A protein surface with exposed methionine and leucine side chains poses a particular problem: a binder must cover flexible, greasy groups closely enough to exclude water, while satisfying the polar backbone atoms buried alongside them. Here that surface belongs to an HPr domain-containing protein from Alphaproteobacteria, and the binder is a nanobody. All structures and mutational effects below are computed, not measured.

Target sequence: MPKAYLKIDNQRGLHALATAKFVKIASNYDIEVTVSKDGQTVSGISIMGLLMLAAMPGDKIVLETTGTQAIEGLNALSDLIKKKFEEL

Starting nanobody: EVQLVESGGGLVQPGGSLTLSCAASGFTFSSFPMAWYRQAPGKKRELVAGIGSDGSTYYMDSVKGRFTISRDNAKNSVYLQMNSLRAEDTAVYYCAALDVSRGAFPYWGQGTLVTVSS

Structure prediction before any mutation:
């Protein structure tokens, strides 16, 4: 199962808009995705779950994908985070 | 001044039930998603359950099926019904309000102790 170790570097962290972008991209792939922070894991397709992680700038998260497009989905979501959720 | 005040904690036997309450004041309660966190001795604070301003709920796997989060916007209150309690549920339980624009919990209560023991 592919994993990505990432840091939240966008100015407002994993807030409502960032979370919505994440879920939208995840929905484009035939995958299951989880996001973990500080040992707690939430579904990466749950807006409420992602918000409740309260990931702030500087926080480290782990993405894990499974499914027929696990690698493609992981790469797309990793790219979103590396581009700071397309924020400045 | 923002306040979140938890109540309802106590000593309960394994398999028992408890209802926690959190009374909120000093902010527009109905606009904030709310969460319950807990902290056991020697452990980091962990998420238990959350509830959106629209009433949608989220549960961590460790409590799913046993705990129910709810809110009453008219009373500015959030609740946690805890059933089938286990020793590992022993912790101080905290109510928190989520600022979705910041992705953070700026407001926390003082906590209420739940002890599950024979």
């Amino acid at each position: 199962m592919p994993k990505a170790y990432l840091k939240i570097d966008n100015q407002r962290g994993l807030h409502a808009l960032a979370t919505a972008k994440f879920v939208k991209i995840a929905s484009n792939y035939d995958i299951e995705v989880t996001v973990s922070k500080d040992g707690q894991t939430v579904s990466g397709i749950s807006i409420m779950g992602l918000l409740m992680l309260a990931a702030m700038p500087g926080d480290k998260i782990v993405l894990e994908t499974t499914g027929t497009q696990a690698i493609e989905g992981l790469n797309a979501l990793s790219d979103l985070i590396k581009k700071k959720f397309e924020e400045l | 001044e923002v306040q979140l005040v938890e109540s309802g904690g106590g000593l309960v036997q394994p398999g028992g039930s408890l209802t926690l309450s959190c009374a909120a004041s000093g902010f527009t309660f109905s606009s904030f998603p709310m969460a319950w966190y807990r902290q056991a001795p020697g452990k980091k604070r962990e998420l238990v359950a959350g509830i959106g301003s629209d009433g949608s709920t989220y549960y961590m796997d460790s409590v799913k099926g046993r705990f129910t989060i709810s809110r009453d916007n008219a009373k500015n209150s959030v609740y946690l019904q805890m059933n089938s309690l286990r020793a590992e549920d022993t912790a101080v339980y905290y109510c928190a309000a989520l600022d979705v624009s910041r992705g953070a919990f700026p407001y926390w209560g003082q906590g209420t102790l739940v002890t599950v023991s024979s």

Numbering runs sequentially along each chain, without an antibody scheme. The site comprises a helical stretch bearing target Met48, Leu51 and Met52, a strand from target Gln40 to Ser43, and the region from target Arg12 to Ala16. The nanobody meets it with both its framework and its variable loops, the CDRs. Each mutant is made from the current lead, initially the starting nanobody, and its mutations carry forward only if it becomes the new lead.

## Mutant 1: Leu98Thr

Leu98, in CDR3, rests against target Leu51 and Met52. Replacing it with threonine is predicted to be a large regression from the current lead. No reliable binding geometry emerges. A shorter, more polar side chain probably covers these hydrophobic residues poorly.

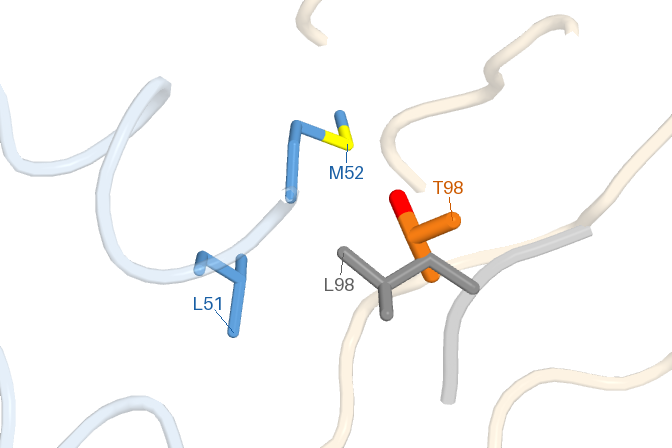
Leu98Thr beside target Leu51 and Met52, with the old side chain gray, the new one orange and target residues blue. Dashes in these pictures mark polar contacts in a single prediction; the text counts only contacts that most of the models share.

## Mutant 2: Phe105Leu

Phe105, also in CDR3, lies on target Met52 and Ala54. Predicted affinity following Phe105Leu turns out lower. The mutant cannot be placed with confidence, which suggests that hydrophobicity alone does not reproduce the ring's fit in this version of the loop.

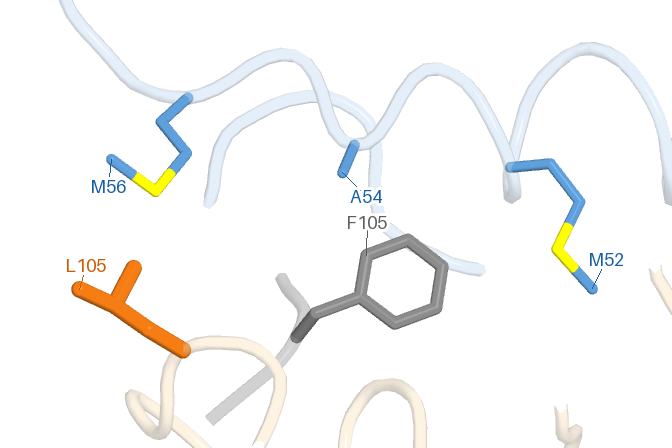
Phe105Leu, overlaid on the earlier pose, with target Met52, Ala54 and Met56.

## Mutant 3: Gly50Arg, Tyr58Leu, Phe105Met

In CDR2, Gly50 grazes target Met52, while Tyr58 covers target Val42, Ser46, Met48 and Gly49 and hydrogen-bonds to the backbone of target Ser43. Mutating both along with Phe105 is expected to leave the nanobody binding far less tightly. Its orientation becomes uncertain. Crowding by arginine and the loss of aromatic rings are plausible causes that cannot be separated here.

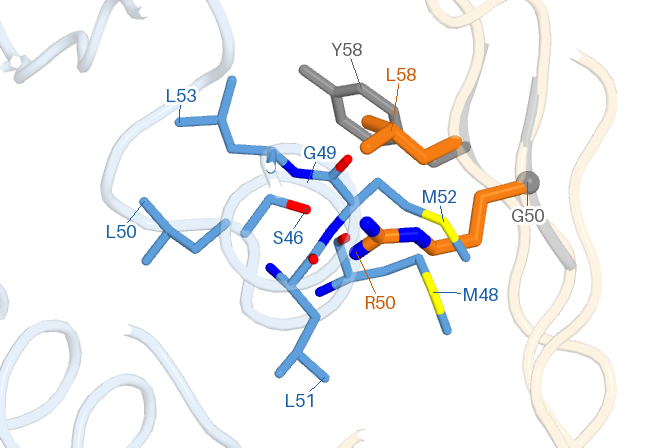
Tyr58Leu and Gly50Arg, overlaid on the earlier pose, with target Ser46 and Met48 through Leu53.

## Mutant 4: Leu98Val, Arg102Lys

These conservative mutations alter Leu98, on target Leu51 and Met52, and its CDR3 neighbor Arg102, which only brushes target Arg12 and His15. Together they make the modelled binding worse, and no dependable pose results. Valine, like threonine, may lack the reach needed at position 98, although the lysine could contribute.

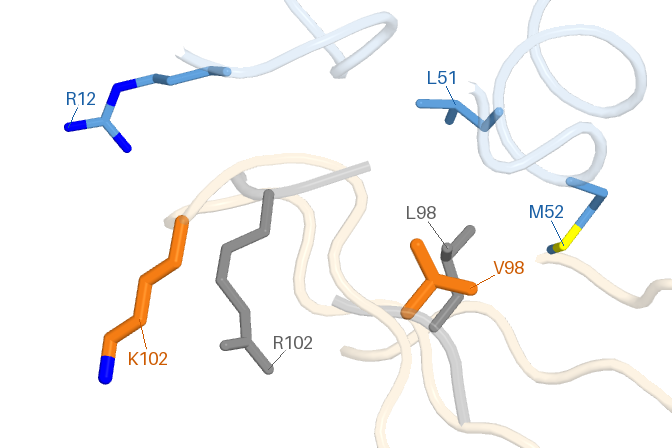
Leu98Val and Arg102Lys with target Arg12, Leu51 and Met52.

## Mutant 5: Asp54Arg, Ser56Asp

Both positions lie in CDR2, where Asp54 makes no lasting target contact and Ser56 just reaches target Met48. Against the current lead, the pair is computed to be better, and both mutations carry forward. Arg54 still has no steady partner on the target, and Asp56 remains at the fringe of target Met48, so direct contacts do not explain the gain.

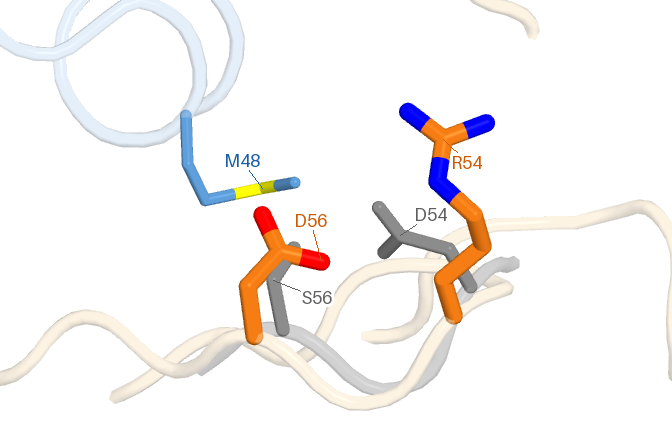
Ser56Asp and Asp54Arg with target Met48.

## Mutant 6: Gly55Leu

Gly55 sits between the newly changed residues, without a stable contact to the target. Gly55Leu gives essentially no predicted change from the current lead and is not kept. Leu55 does not engage the target either, although binder Ala35 now meets target Met52. The position seems to tolerate bulk because it lies outside the interface.

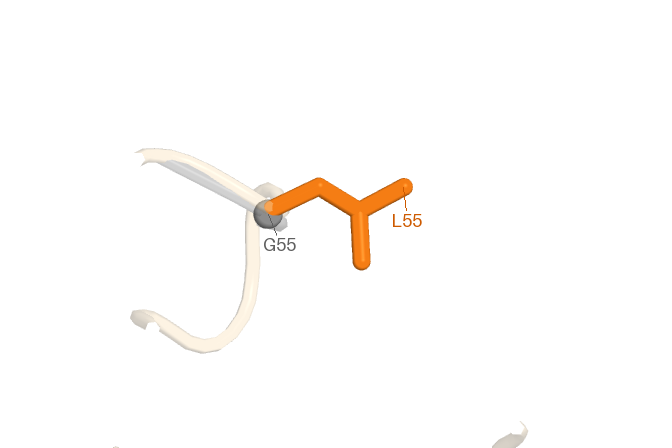
Gly55Leu, with no target residue near enough to draw.

## Mutant 7: Met34Ala

Met34, in CDR1, has only marginal contact with target Met52. Computed affinity after truncation to alanine turns out lower. The marginal contact persists, but CDR3 changes partners: Phe105 leaves target Met52 and Ala54 for target Met56, and binder Ser101 gains a backbone hydrogen bond to target Arg12. Methionine here usually packs into the nanobody core, so it may support the loops indirectly.

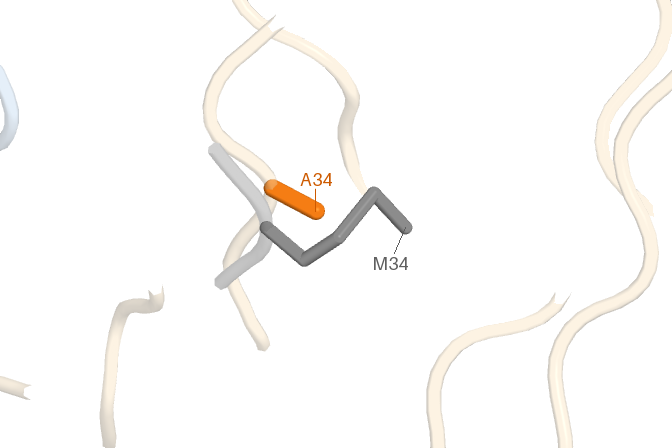
Met34Ala, with no target residue close enough to appear.

## Mutant 8: Gly52Pro, Tyr58Leu, Ser101Ala

Gly52 in CDR2 skims target Met48, Ser101 in CDR3 skims target Arg12 and His15, and binder Tyr58 spans the target's strand and helix. The three mutations are predicted to leave the nanobody bound much less tightly. No well-defined complex forms in the model. Losing the tyrosine is a likely cause, though proline may also distort CDR2.

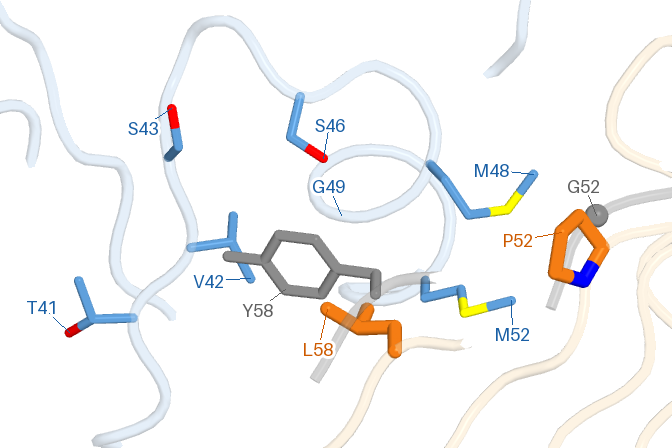
Tyr58Leu and Gly52Pro with target residues including Val42, Ser43, Met48 and Met52.

## Mutant 9: Gly50Leu, Val100Trp, Phe105Met

Val100, in CDR3, shares a backbone-to-backbone hydrogen bond with target Ala16. Binder Gly50 lies at the edge of target Met52, and binder Phe105 packs against that methionine and target Ala54. Changing all three makes predicted binding far worse. The pose is unresolved, but the added bulk at positions 50 and 100 could prevent a close approach.

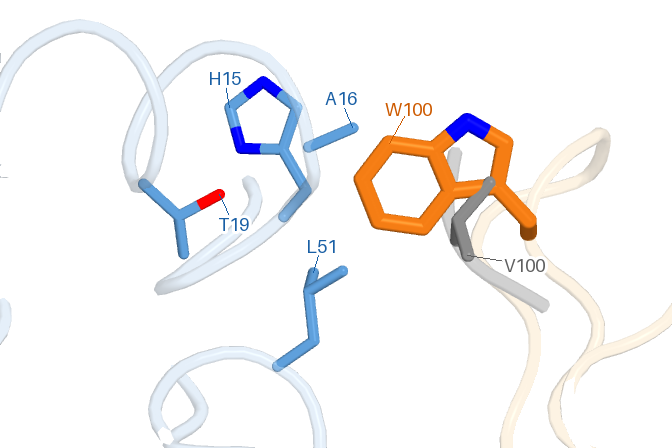
Val100Trp, overlaid on the earlier pose, with target His15, Ala16, Thr19 and Leu51.

## Mutant 10: Tyr58Thr, Gly103Pro

This mutant replaces the Tyr58 ring, with its hydrogen bond to target Ser43, and stiffens CDR3 at Gly103, which lightly touches target Leu14, His15 and Ala54. Relative to the current lead, the computed result is far worse, with no trustworthy placement. Threonine retains a hydroxyl but presumably cannot deliver it as far as tyrosine does. Proline may add strain.

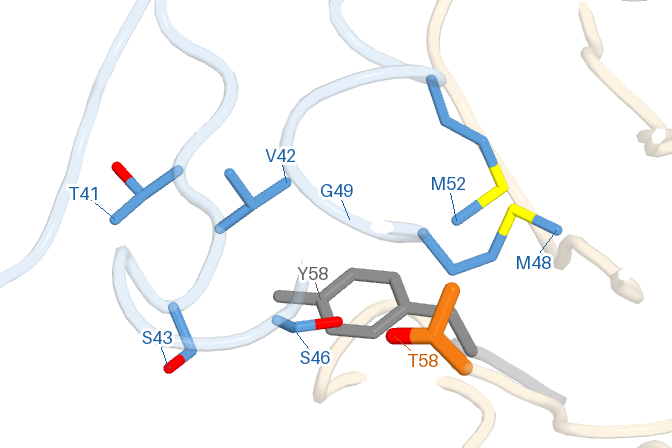
Tyr58Thr with target residues including Val42, Ser43, Ser46 and Met48.

## Mutant 11: Gly52Leu

Binder Gly52 scarcely reaches target Met48. Introducing leucine is a predicted regression from the current lead. Leu52 does pack against target Met48, but binder Tyr58 loses its hydrogen bond to target Ser43 and its contact with target Ser46. The new hydrophobic contact apparently costs more than it returns, by disturbing a neighbor.

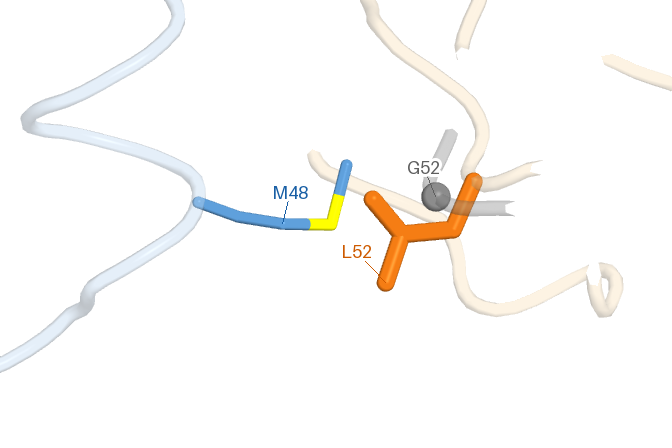
Gly52Leu with target Met48.

## Mutant 12: Tyr58Gly, Ala104Leu

Here the side chain of Tyr58, which bridges target Val42 and Met48, is removed, and Ala104, in glancing contact with target Ala54 from CDR3, is enlarged. Modelled affinity turns out far lower, and the nanobody finds no convincing position. The surface left uncovered by the tyrosine is the likely problem, though the leucine's effect is not isolated.

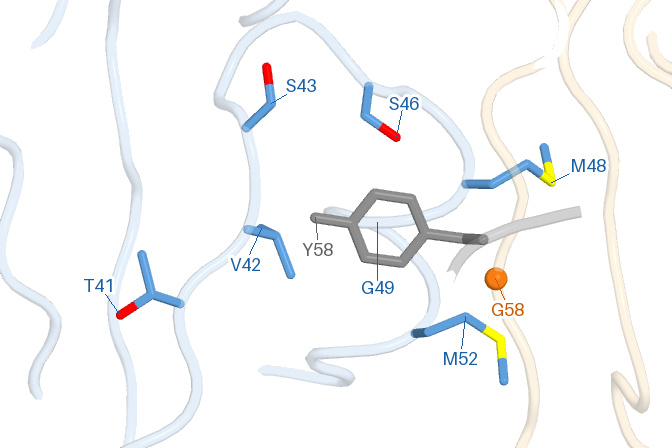
Tyr58Gly with target residues including Val42, Ser43, Met48 and Gly49.

## Mutant 13: Val100His

Binder Val100 holds target Ala16 through their backbones. Val100His is expected to leave the nanobody binding far more tightly, and this mutant becomes the current lead.

His100 packs against target Ala16, and the pose shifts. Pro33 in CDR1 now meets target Met48 and Leu51, and framework Arg45 makes a backbone hydrogen bond to target Gln40. In exchange, binder Glu46 and Met60 stop packing on that glutamine, and binder Lys44 loses a salt bridge to target Asp38. The benefit probably comes from reseating the nanobody as well as from the histidine's own contact.

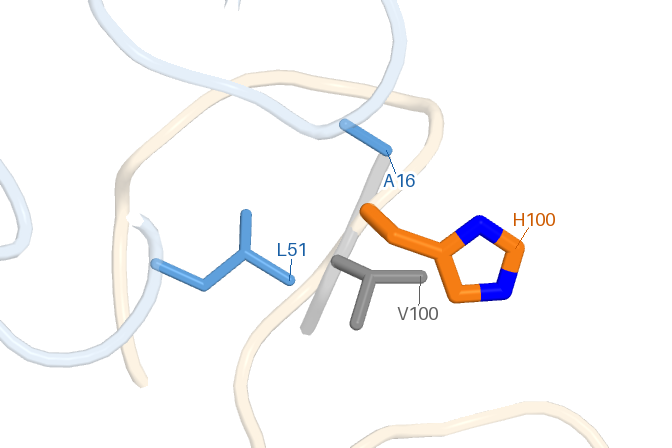
Val100His with target Ala16 and Leu51.

## Mutant 14: Tyr58Leu

In the new pose, binder Tyr58 keeps its earlier contacts and also packs against target Ser43 and Met52. Tyr58Leu alone makes computed binding far worse. Leucine merely brushes target Met48, Gly49 and Met52, and the hydrogen bond is gone. Binder Pro33 and Arg45 lose their new contacts, while the Lys44 salt bridge returns. This isolates the tyrosine, whose ring and hydroxyl appear to hold the wider interface in register.

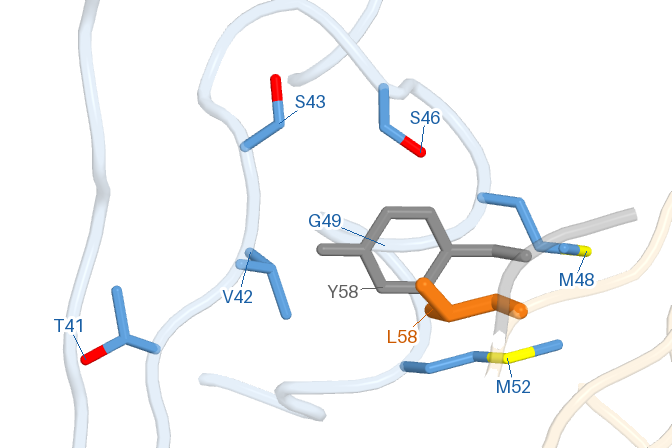
Tyr58Leu with target residues including Ser43, Met48, Gly49 and Met52.

## Mutant 15: Ser31Leu, Tyr58Leu, Gly103Asp

The same tyrosine mutation is joined by changes at Ser31, a CDR1 residue without steady target contact, and Gly103, now grazing target Arg12 and His15. Compared with the current lead, the prediction is far worse. Leu31 stays unengaged, Leu58 makes little contact, and the pose shifts, again losing the Pro33 and Arg45 interactions. Binder Asp103 forms a salt bridge with target Arg12, but this seemingly cannot compensate for the missing tyrosine.

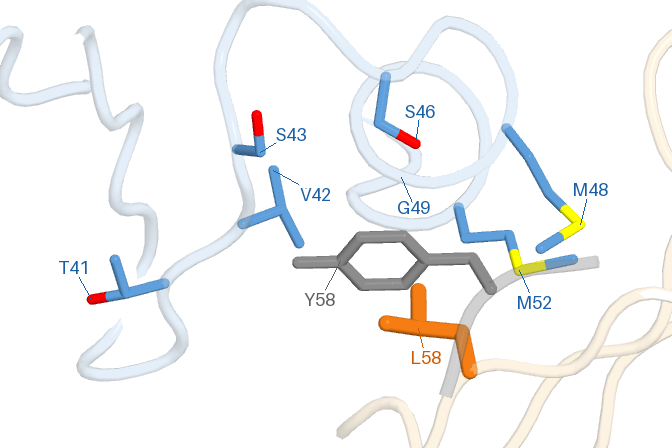
Tyr58Leu with target residues including Val42, Ser43, Met48 and Met52.

## Mutant 16: Leu98Phe

Binder Leu98 still sits on target Leu51 and Met52. Phenylalanine here is a large predicted regression from the current lead, with no secure pose. Since both smaller and larger replacements have fared poorly, this patch probably selects for shape as well as hydrophobicity.

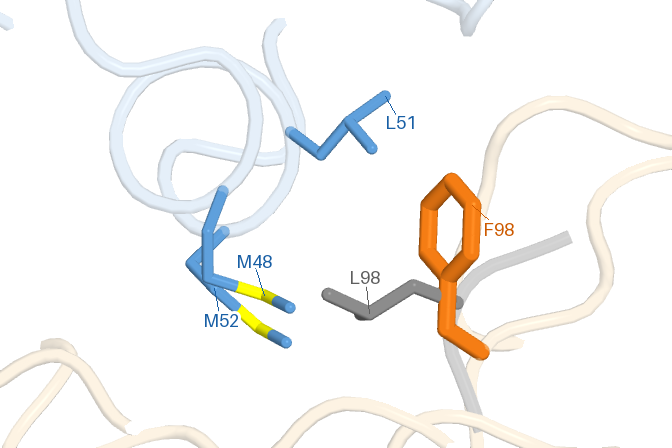
Leu98Phe with target Met48, Leu51 and Met52.

## Mutant 17: Phe32Tyr, Gly103Asp, Phe105Lys

Phe32 in CDR1 has no persistent target contact, binder Gly103 borders target Arg12 and His15, and binder Phe105 now rests on target Met56 and Pro57. Predicted affinity following these mutations turns out higher, and all three enter the current lead.

Tyr32 remains unengaged, Asp103 packs against target Arg12, and Lys105 lies along target Met56. Binder Tyr37 and Asp99 gain packing on target Met52 and Ala16, respectively, while binder Ser101 loses its hydrogen bond to target Arg12. Aspartate may complement the arginine's charge, and lysine can offer its hydrocarbon stem to methionine, but no single mutation can be credited.

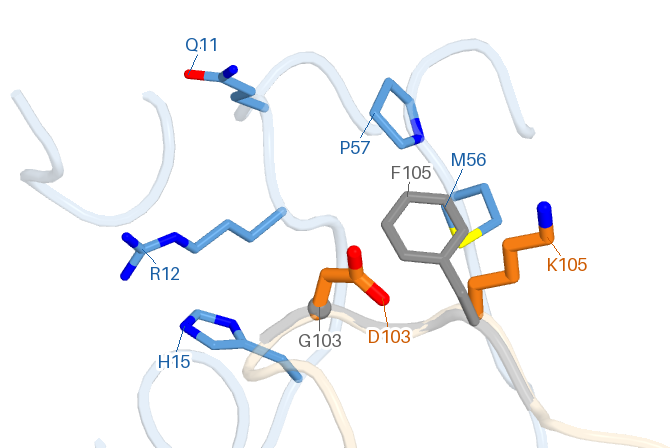
Phe105Lys and Gly103Asp with target Gln11, Arg12, His15, Met56 and Pro57.

## Mutant 18: Gly50Glu, Lys105Ile, Pro106Leu

Binder Gly50 lies just within reach of target Met48 and Met52, while in CDR3 Lys105 contacts target Met56 and Pro106 contacts target Ala54. These mutations are expected to leave the nanobody binding far less tightly. No reliable arrangement is found. Forcing a carboxylate against the hydrophobic helix would be costly, although the CDR3 changes may also matter.

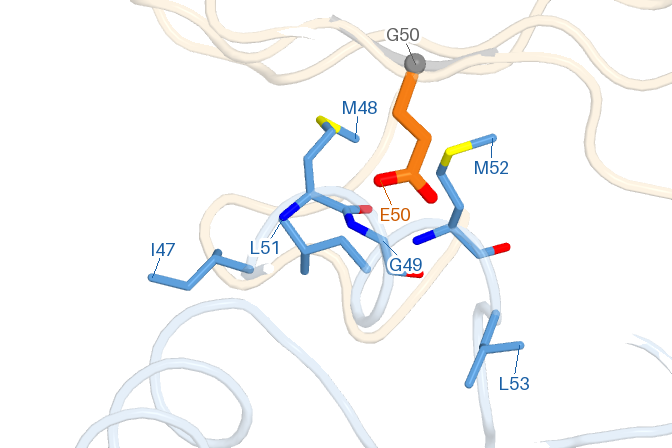
Gly50Glu, overlaid on the earlier pose, with target residues including Met48, Gly49, Met52 and Leu53.

## Mutant 19: Tyr58Leu, Asp99Glu

Binder Tyr58 still spans the target's strand and helix, and Asp99 in CDR3 packs against target Ala16 and hydrogen-bonds to its backbone. The two mutations make modelled binding far worse. Glu99 instead touches target His15 and forms a salt bridge with target Arg12, while Leu58 hardly reaches the helix. The pose shifts and the Pro33 and Arg45 contacts disappear. Tyr58Leu alone loses those contacts too, so it is probably the main cause.

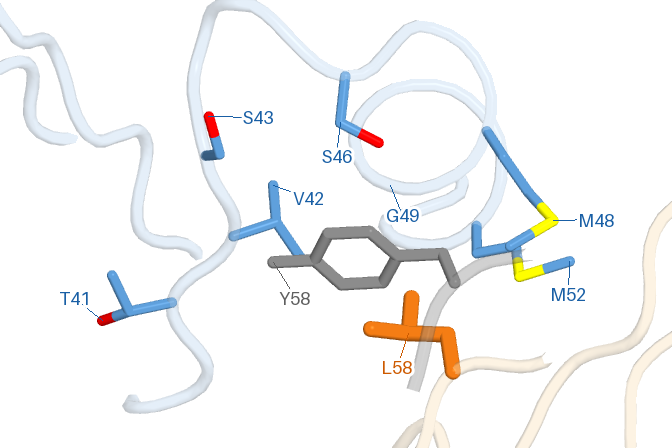
Tyr58Leu with target residues including Ser43, Ser46, Met48 and Met52.

## What the target asks of a binder

The best design is mutant 17, which carries Phe32Tyr, Asp54Arg, Ser56Asp, Val100His, Gly103Asp and Phe105Lys. Its interface is modelled with confidence, and it is predicted to bind far better than the starting nanobody.

Final sequence: EVQLVESGGGLVQPGGSLTLSCAASGFTFSSYPMAWYRQAPGKKRELVAGIGSRGDTYYMDSVKGRFTISRDNAKNSVYLQMNSLRAEDTAVYYCAALDHSRDAKPYWGQGTLVTVSS

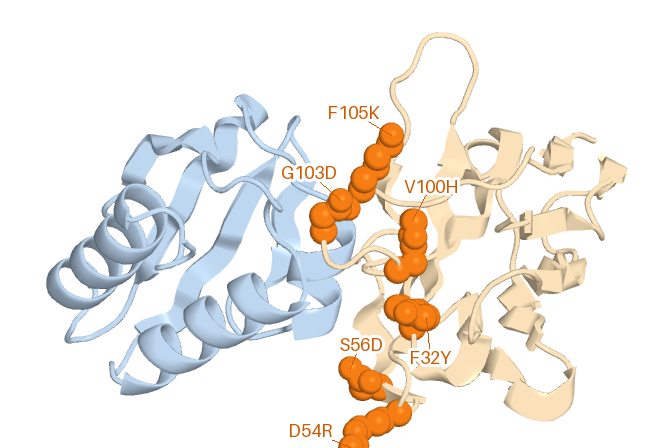
The final complex, with the target pale blue, the binder pale orange and side chains that differ from the start as orange spheres.

The predictions favor a closely fitted hydrophobic cover over target Met48, Leu51 and Met52. On the binder, this means tyrosine at position 58, combining a broad ring with a hydrogen bond to the backbone of target Ser43, and leucine at position 98. Binder Pro33, Ala35, Tyr37 and Leu47 complete the cover, while the backbones of binder Arg45 and Leu47 hold target Gln40.

Around this center, the predictions favor more polar side chains. Histidine at binder position 100 gives the clearest individual gain, and binder Asp99 and Ala104 hydrogen-bond to the backbones of target Ala16 and Arg12. Binder Asp103 and Lys105 are supported only as a group with Tyr32, and Arg54 and Asp56 only as a pair.

The predictions argue against replacing binder Tyr58 or Leu98, truncating Met34, or putting leucine in place of Gly52. Binder Gly50 is also best left small, though it was only changed in combination. An added contact or salt bridge is not expected to improve binding if it comes at the expense of the tyrosine's fit.